# Substitutions in an antibody Fv against a DUF2158 protein

A phenylalanine in a glycine-rich loop was the most distinctive residue of the site on this target, a DUF2158 domain-containing protein from Alphaproteobacteria. All structures and effects on binding described here were computed by a predictive model, and none was measured in a laboratory.

Target sequence, possibly one domain of the protein: MSQKFQTGDLVRLRSGGPTMTIVQVIKSFGGGESDVRCNWFAEAKGEQKVSESVFPMAALEAASKPSDE

Starting Fv: VH: QVQLQQWGAGLLKPSETLSLTCAVYGVSSSIYFDYWIRQPPGKGLEWIGEIDDDGSTNYNPSLKSRVTISVDTSKNQFSLKLSSVTAADTAVYYCARMEVSETYGDDSRKAIWGQGTMVTVSS VL: DIQMTQSPSSLSASVGDRVTITCRASQSILHALNWYQQKPGKAPKLLIYAADVLMSGVPSRFSGSGSGTDFTLTISSLQPEDFATYYCQQTDDDHGTFGQGTKLEIK

The two are predicted to dock like this:
């Protein structure tokens, strides 16, 4: 199943992990949208910190906002 | 793994149409995008355009009016046509493929290149 | 149109040196930048995409950094096989504009 995502979408790795926000859609050699750059909150030393990385679009699935509970 | 081999006429006259073909060999196991890139002698690289596995194309706006990229899925080949050539189109032309895996990891993307074809447009 | 300027145009260095090559975009491209290595008579090799993601099989001495308009390719300890021409490319739009190249030569 082909998934198309855009900036602002919530996603997670299909293998698991935190909900992430897409901040940039990335083109391969200048055309094909193969990847996205995401950020997410990760906890370190009792503080939430923003982490960022690049992921293949095909490795992601849609996600919903994490619970505040 | 996947290999690309390309061919086409290397000597053209002004106003002719450049036609190059890139054949894909080996097992393709993921989503992919196929590209044409060129390099005038002694100069830098120029992106020409791409076609993805569902036939969608994107072209460099500087060349868009003269460029057609197409695929022949029965032969596992993709091609470039560039119409109305001039001396400014003299370059080495490369085909390339970006393969993208559905599984995140170290090998989630692979770039494969053809060997290059020198195209000369003479007077 | 987005213009890409590389610095320096050429560079002489010795095996073992730390080498830095920079690329500047005329407007923000966020992280939409690739780095390529090309040896004479050969196709380019994609080293880094999306500014800082190393392609599989590329030695870990290569790294990329930067965002927005200023980008850097670093080779931490130069090896004999690294003497080549290096290009950056913006991938923010369909022009896919390359920088003019940086030739890295043996000192």
């Amino acid at each position: 199943m082909s998934q198309k995502f855009q900036t602002g979408d919530l996603v997670r790795l299909r293998s698991g992990g935190p909900t992430m926000t897409i901040v940039q859609v990335i083109k391969s050699f200048g055309g094909g949208e193969s990847d996205v750059r995401c950020n997410w909150f990760a906890e370190a030393k009792g503080e939430q910190k923003v982490s960022e990385s690049v992921f293949p679009m095909a490795a992601l699935e849609a996600a919903s906002k994490p619970s505040d509970e | 793994q996947v290999q690309l081999q390309q061919w086409g006429a290397g000597l053209l006259k002004p106003s002719e149409t450049l036609s190059l073909t890139c054949a894909v060999y080996g097992v393709s196991s993921s989503i992919y995008f196929d590209y044409w890139i060129r390099q005038p002698p002694g100069k830098g690289l120029e992106w020409i355009g791409e076609i993805d596995d569902d036939g969608s194309t994107n072209y460099n706006p500087s060349l868009k009016s003269r460029v057609t990229i197409s695929v022949d899925t029965s032969k596992n080949q993709f091609s470039l046509k560039l119409s109305s050539v001039t001396a400014a189109d003299t370059a080495v032309y490369y085909c390339a493929r970006m393969e993208v895996s559905e599984t995140y990891g170290d090998d989630s993307r692979k770039a494969i290149w053809g060997q290059g074809t020198m195209v000369t447009v003479s007077s | 149109d987005i213009q890409m300027t590389q610095s320096p145009s050429s560079l002489s260095a010795s095996v073992g040196d730390r080498v830095t090559i920079t690329c500047r975009a005329s407007q923000s491209i966020l992280h939409a930048l690739n780095w390529y290595q090309q040896k004479p008579g050969k196709a380019p090799k994609l080293l880094i995409y999306a500014a800082d993601v190393l392609m599989s099989g590329v030695p870990s001495r290569f790294s990329g950094s930067g965002s927005g308009t200023d980008f850097t390719l670093t080779i931490s300890s130069l090896q004999p096989e690294d003497f080549a021409t290096y290009y950056c490319q913006q991938t923010d739009d369909d022009h896919g504009t390359f920088g003019q190249g940086t030739k890295l030569e043996i000192k």

Binder residues are marked heavy or light and numbered sequentially along each chain, not by an antibody scheme. Initially, target Phe29 lay between the two variable domains. Heavy CDR3 reached toward target Asp35 and Pro56, while the light chain met target Gln24, Lys27 and Arg37. Each variant was compared with the parent sequence, meaning the best design up to that point.

## Heavy p.Arg97Tyr + p.Arg109Leu

Heavy p.Arg97Tyr + p.Arg109Leu scored far below the parent sequence and was discarded. Within CDR3, heavy Arg97 had only grazed target Phe29, whereas heavy Arg109 had formed a salt bridge with target Asp35 and rested against Pro56. The variant could not be placed reliably. Losing the charge pair was a plausible cause, although neither substitution was isolated.

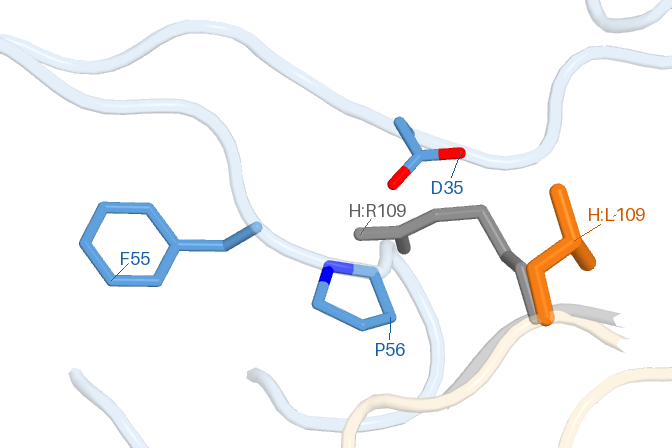
Heavy p.Arg109Leu is overlaid on the parent pose near target Asp35, Phe55 and Pro56, with the old side chain gray, the new one orange and target residues blue. Here and below, any dashes link polar atoms that lie close in one sampled model; the text counts only contacts that most of the models share.

## Light p.Tyr49Trp + p.Asp94Glu

Light p.Tyr49Trp + p.Asp94Glu gave a poorer predicted binder and was dropped. Light Tyr49, in the framework, had hydrogen-bonded to target Asp35, and light Asp94, in CDR3, had paired with target Lys27. No dependable pose emerged. Tryptophan lacks the hydroxyl and glutamate holds its charge farther out, so either could have disturbed a polar contact.

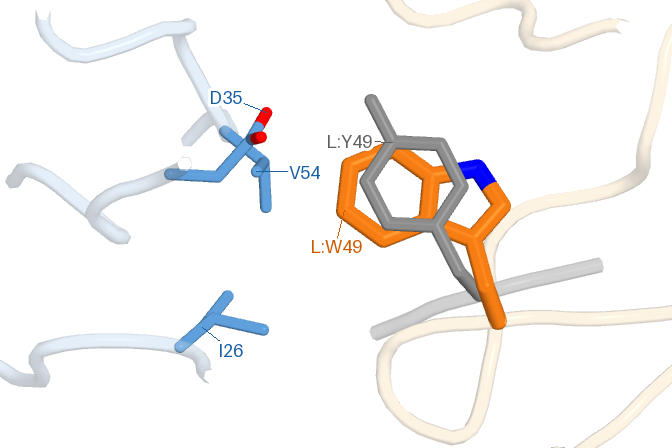
Light p.Tyr49Trp is shown with target Ile26, Asp35 and Val54.

## Light p.Asp94Gly

The predicted effect of light p.Asp94Gly was negative, and the parent sequence stood. Glycine removed the side chain that had formed the salt bridge with target Lys27, and the binding geometry became uncertain. The lysine may have needed a polar partner, or the loop may have become too flexible.

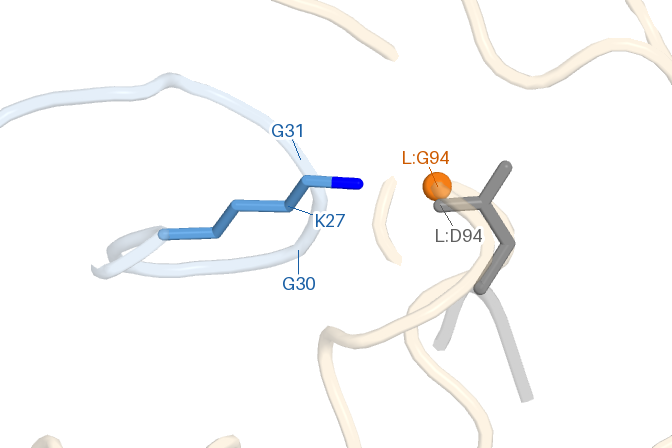
Light p.Asp94Gly appears beside target Lys27, Gly30 and Gly31.

## Light p.His31Phe

Light p.His31Phe scored above the parent sequence and was carried forward. In CDR1, light His31 had both leaned on target Arg37 and hydrogen-bonded to it. Phenylalanine gave up that bond but kept the packing and a backbone hydrogen bond to target Gln24, while light Tyr49 stopped packing against target Asp35. A phenyl ring may have suited the arginine better, since its face attracts positive charge.

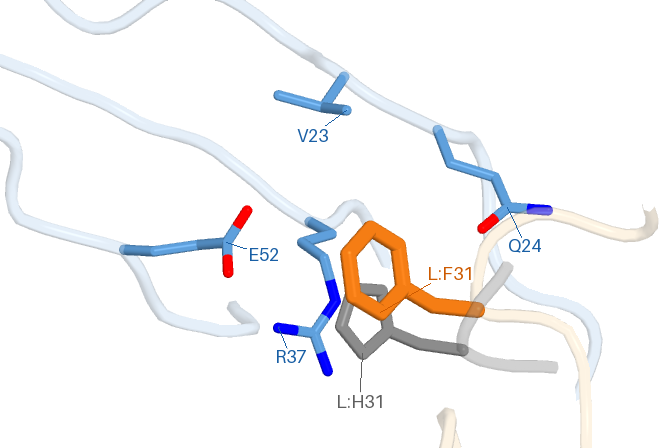
Light p.His31Phe is drawn among target Val23, Gln24, Arg37 and Glu52.

## Heavy p.Glu102Leu

With heavy p.Glu102Leu, the Fv was less likely to bind, by the model, so glutamate stayed. This CDR3 residue had rested on target Ala58, and leucine reached Ala59 as well. The wider contact did not explain the decline, though a hydrophobic group may have been costly if partly exposed to water.

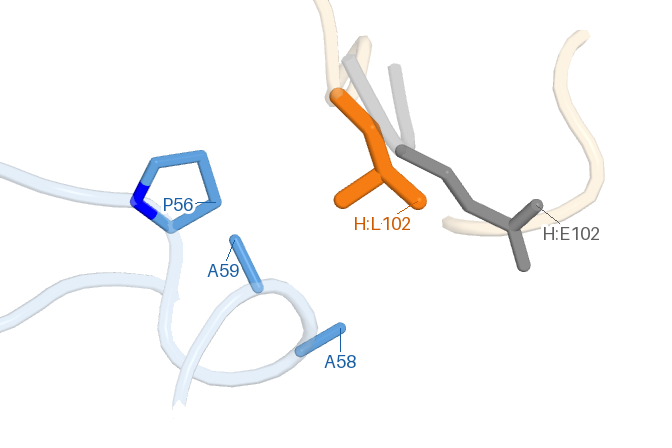
Heavy p.Glu102Leu is shown near target Pro56, Ala58 and Ala59, with the parent overlaid on the new pose.

## Light p.Ala32Gly

Light p.Ala32Gly was a poorer predicted binder and was not kept. Alanine and glycine alike only brushed target Gln24, so the contacts offered no explanation. Glycine may have loosened light CDR1, whose backbone bonded to that glutamine.

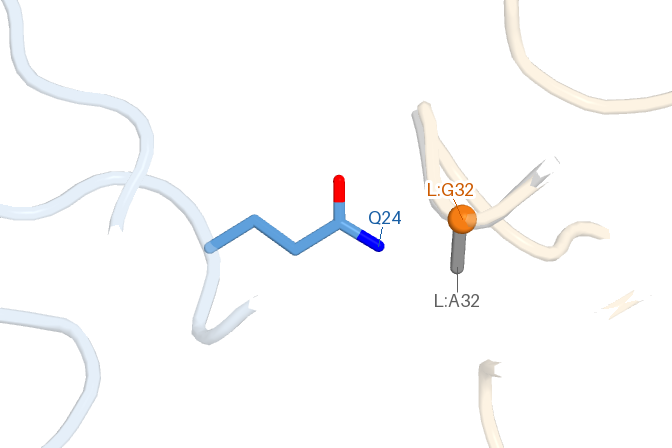
Light p.Ala32Gly appears next to target Gln24.

## Heavy p.Arg109Tyr

Heavy p.Arg109Tyr had a strongly negative predicted effect and was rejected. Tyrosine replaced the salt bridge to target Asp35 with a hydrogen bond and lay against target Asp35 and Pro56. Light Tyr49 also regained its packing on the aspartate. These neutral contacts did not compensate, suggesting that the positive charge mattered, consistent with the earlier leucine variant.

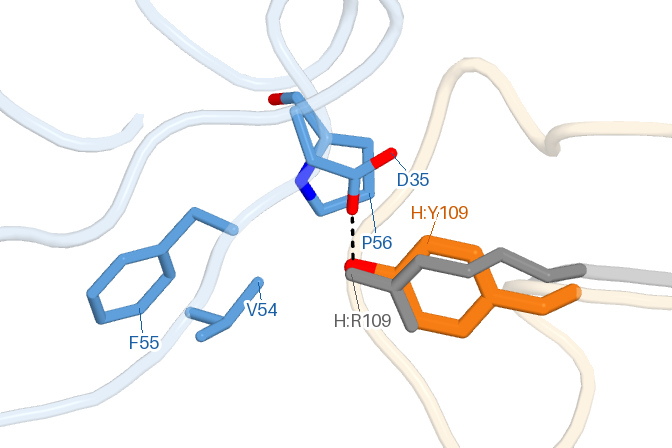
Heavy p.Arg109Tyr is shown with target Asp35, Val54, Phe55 and Pro56.

## Light p.Phe31Leu

Light p.Phe31Leu scored far below the parent sequence, which kept its phenylalanine. The ring had lain against target Arg37, and with leucine the model found no trustworthy arrangement. Since histidine had also supported that contact, the position seemed to need a flat aromatic face more than hydrophobicity alone.

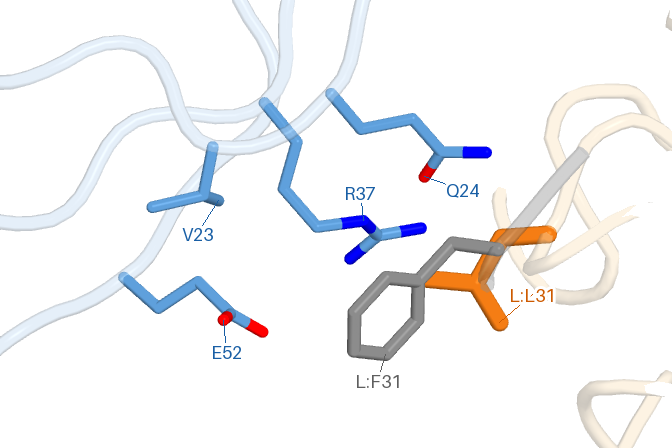
Light p.Phe31Leu is drawn with target Val23, Gln24, Arg37 and Glu52.

## Light p.Leu30Phe

By the model, light p.Leu30Phe made binding much less likely, and it was set aside. Both side chains touched target Gln24. The variant gained contacts elsewhere, including hydrogen bonds from heavy Glu50 to the target Gly32 backbone and from light Tyr49 to target Asp35. However, light Ile29 lost its backbone bond to target Gln24, suggesting that the ring had disturbed the fit of CDR1.

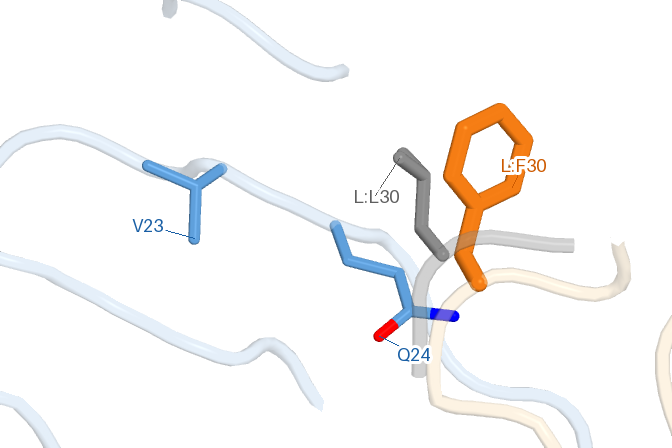
Light p.Leu30Phe appears beside target Val23 and Gln24.

## Heavy p.Tyr35Leu + p.Glu102Tyr

Heavy p.Tyr35Leu + p.Glu102Tyr produced a far poorer predicted binder and was dropped. In CDR1, heavy Tyr35 had hydrogen-bonded to target Ser28 and packed against Ser28 and Phe29; leucine kept only the phenylalanine contact. Heavy Tyr102 reached target Ala59 in addition to Ala58, but heavy Tyr104, Arg109 and Ala111 each lost some packing. The missing hydrogen bond may have contributed, though either substitution could have been responsible.

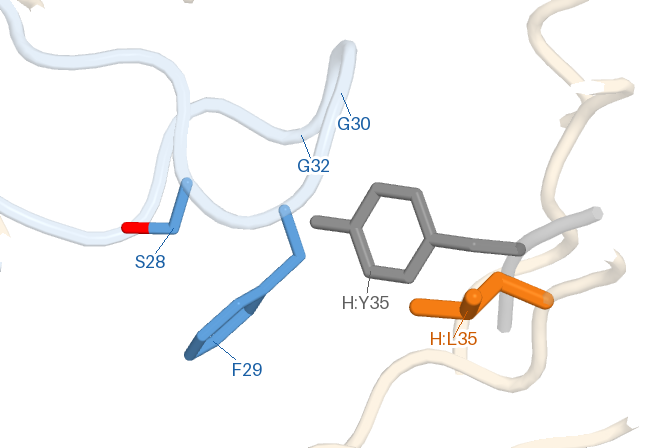
Heavy p.Tyr35Leu is shown with target Ser28, Phe29, Gly30 and Gly32.

## Heavy p.Asp52Gly + light p.Ala32Tyr

The predicted effect of heavy p.Asp52Gly + light p.Ala32Tyr was strongly negative, and neither was retained. Heavy Asp52, in CDR2, had made only marginal contact with target Lys4, as had light Ala32 with target Gln24. Crowding by tyrosine or loosening by glycine was conceivable, but without a reliable pose the cause remained open.

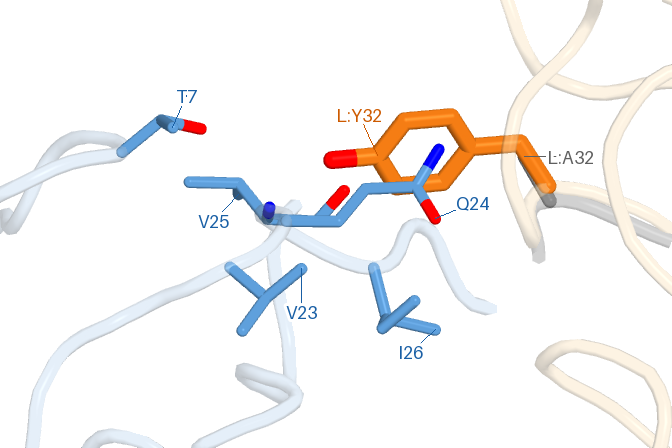
Light p.Ala32Tyr is overlaid on the parent pose near target Val23, Gln24, Val25 and Ile26.

## Heavy p.Ala96Tyr

Heavy p.Ala96Tyr scored about level with the parent sequence and was not adopted. At the base of CDR3, alanine had packed against target Phe29, whereas tyrosine scarcely reached it in a shifted pose. Heavy Ile31 and Phe33 gained contact with target Ala58, while heavy Phe33 left target Gly32 and Ser34, and heavy Trp47 lost its bond to the target Phe29 backbone. Gains and losses apparently cancelled.

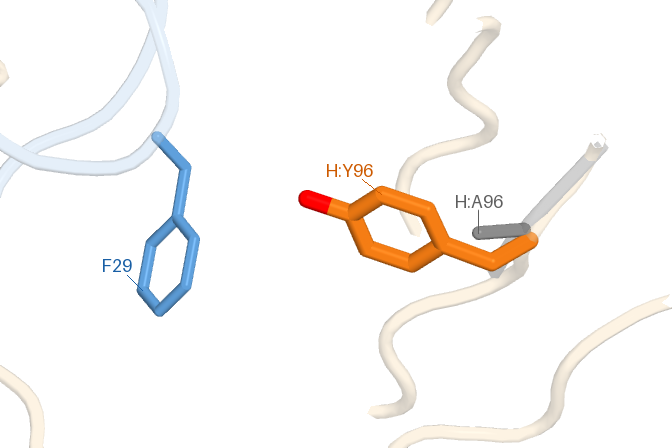
Heavy p.Ala96Tyr is shown at target Phe29, with the parent overlaid on the new pose.

## Heavy p.Glu102Phe + light p.Phe31Pro

Heavy p.Glu102Phe + light p.Phe31Pro was much less likely to bind, by the model, and was discarded. The old residues had contacted target Ala58 and Arg37, respectively, and the new ones could not be positioned with confidence. Proline removed the aromatic face and may have distorted the backbone that bonded to target Gln24, but its share of the effect was unknown.

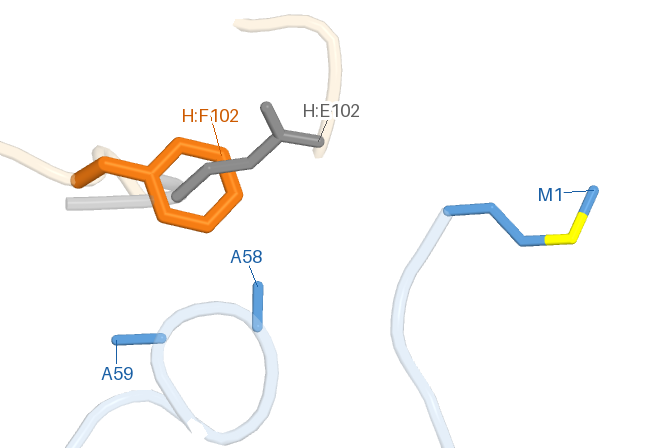
Heavy p.Glu102Phe is overlaid on the parent pose near target Met1, Ala58 and Ala59.

## Heavy p.Met98Phe

Heavy p.Met98Phe gave a better predicted binder, which became the parent sequence. In CDR3, phenylalanine kept methionine's contacts with target Ser28 and Phe29 and added Ser34, which heavy Val100 now touched too. Heavy Tyr35 gained hydrogen bonds to the backbone of target Phe29 and Gly30, while heavy Trp47 and Glu50 left target Gly31. The broad, rigid ring probably seated the target loop more snugly.

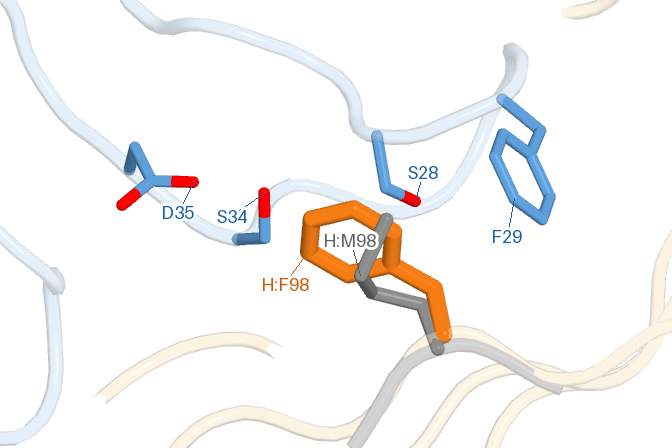
Heavy p.Met98Phe is drawn among target Ser28, Phe29, Ser34 and Asp35.

## Heavy p.Tyr104Asn + light p.Asp94Asn

For heavy p.Tyr104Asn + light p.Asp94Asn, the predicted effect was positive, and both were carried forward. In CDR3, heavy Asn104 retained tyrosine's contacts with target Phe55 and Pro56 and also met Leu13, while the heavy Glu102 backbone gained a bond to target Arg14. Light Asn94 exchanged the salt bridge with target Lys27 for a hydrogen bond, suggesting that a neutral polar partner sufficed. Neither substitution could be credited alone.

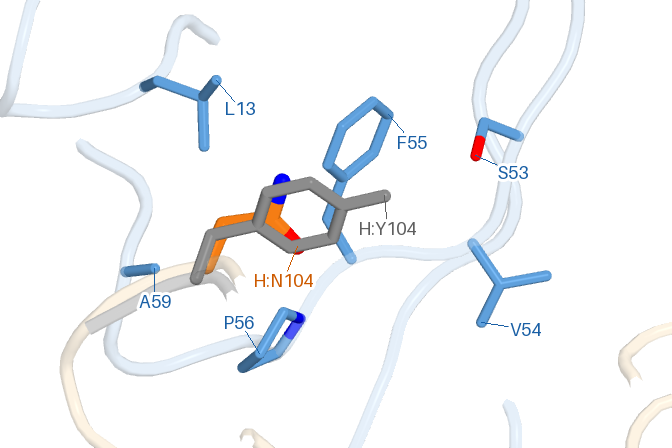
Heavy p.Tyr104Asn appears with target residues including Leu13, Phe55 and Pro56.

## Heavy p.Phe98Thr

Heavy p.Phe98Thr scored far below the parent sequence and was rejected. Threonine still touched target Phe29 but no longer Ser28 or Ser34. Heavy Tyr35 lost its bonds to the target loop's backbone, and new packing by heavy Tyr35 and Trp47 did not compensate. The short, branched side chain probably underfilled the space that methionine and phenylalanine had occupied.

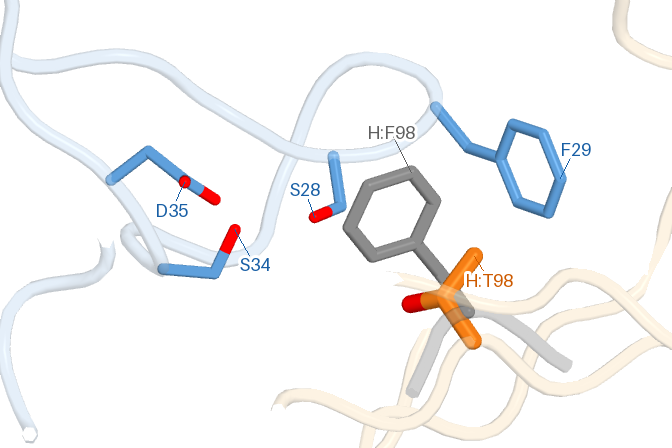
Heavy p.Phe98Thr is shown with target Ser28, Phe29, Ser34 and Asp35.

## Heavy p.Met98Phe + p.Tyr104Asn with light p.His31Phe + p.Asp94Asn

The best design overall combined these four substitutions. It was a far better predicted binder than the starting Fv, although its interface was modelled with only moderate confidence.

Final Fv: VH: QVQLQQWGAGLLKPSETLSLTCAVYGVSSSIYFDYWIRQPPGKGLEWIGEIDDDGSTNYNPSLKSRVTISVDTSKNQFSLKLSSVTAADTAVYYCARFEVSETNGDDSRKAIWGQGTMVTVSS VL: DIQMTQSPSSLSASVGDRVTITCRASQSILFALNWYQQKPGKAPKLLIYAADVLMSGVPSRFSGSGSGTDFTLTISSLQPEDFATYYCQQTDDNHGTFGQGTKLEIK

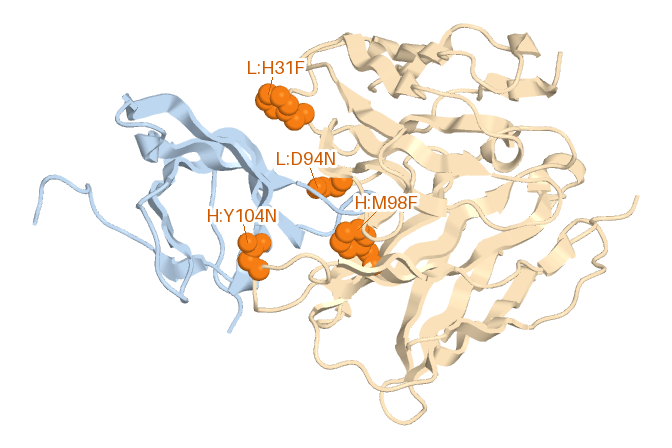
The whole final complex is shown with the target pale blue, the binder pale orange and the side chains that differ from the start as orange spheres.

The predictions favored enclosing target Phe29 in a largely aromatic pocket formed by heavy Tyr35, Ala96, Phe98, Ala111 and Trp113 with light Tyr36 and Leu46. Heavy Tyr35, heavy Trp47 and light Gln89 held the target loop's backbone through hydrogen bonds. At heavy position 98, phenylalanine was preferred to methionine and strongly preferred to threonine.

Around that pocket, the model favored a positive charge at heavy 109 facing target Asp35, and an aromatic ring at light 31 against target Arg37, which also paired with light Asp52. A short polar side chain at light 94 suited target Lys27, with asparagine there and at heavy 104 supported only as a pair.

The predictions argued against removing the charge at heavy 109 or the ring at light 31, placing glycine at light 32 or 94, enlarging light Leu30 to phenylalanine, and making heavy Glu102 hydrophobic. Added packing did not improve predicted binding when it came at the cost of the salt bridge to target Asp35 or a backbone bond to target Gln24.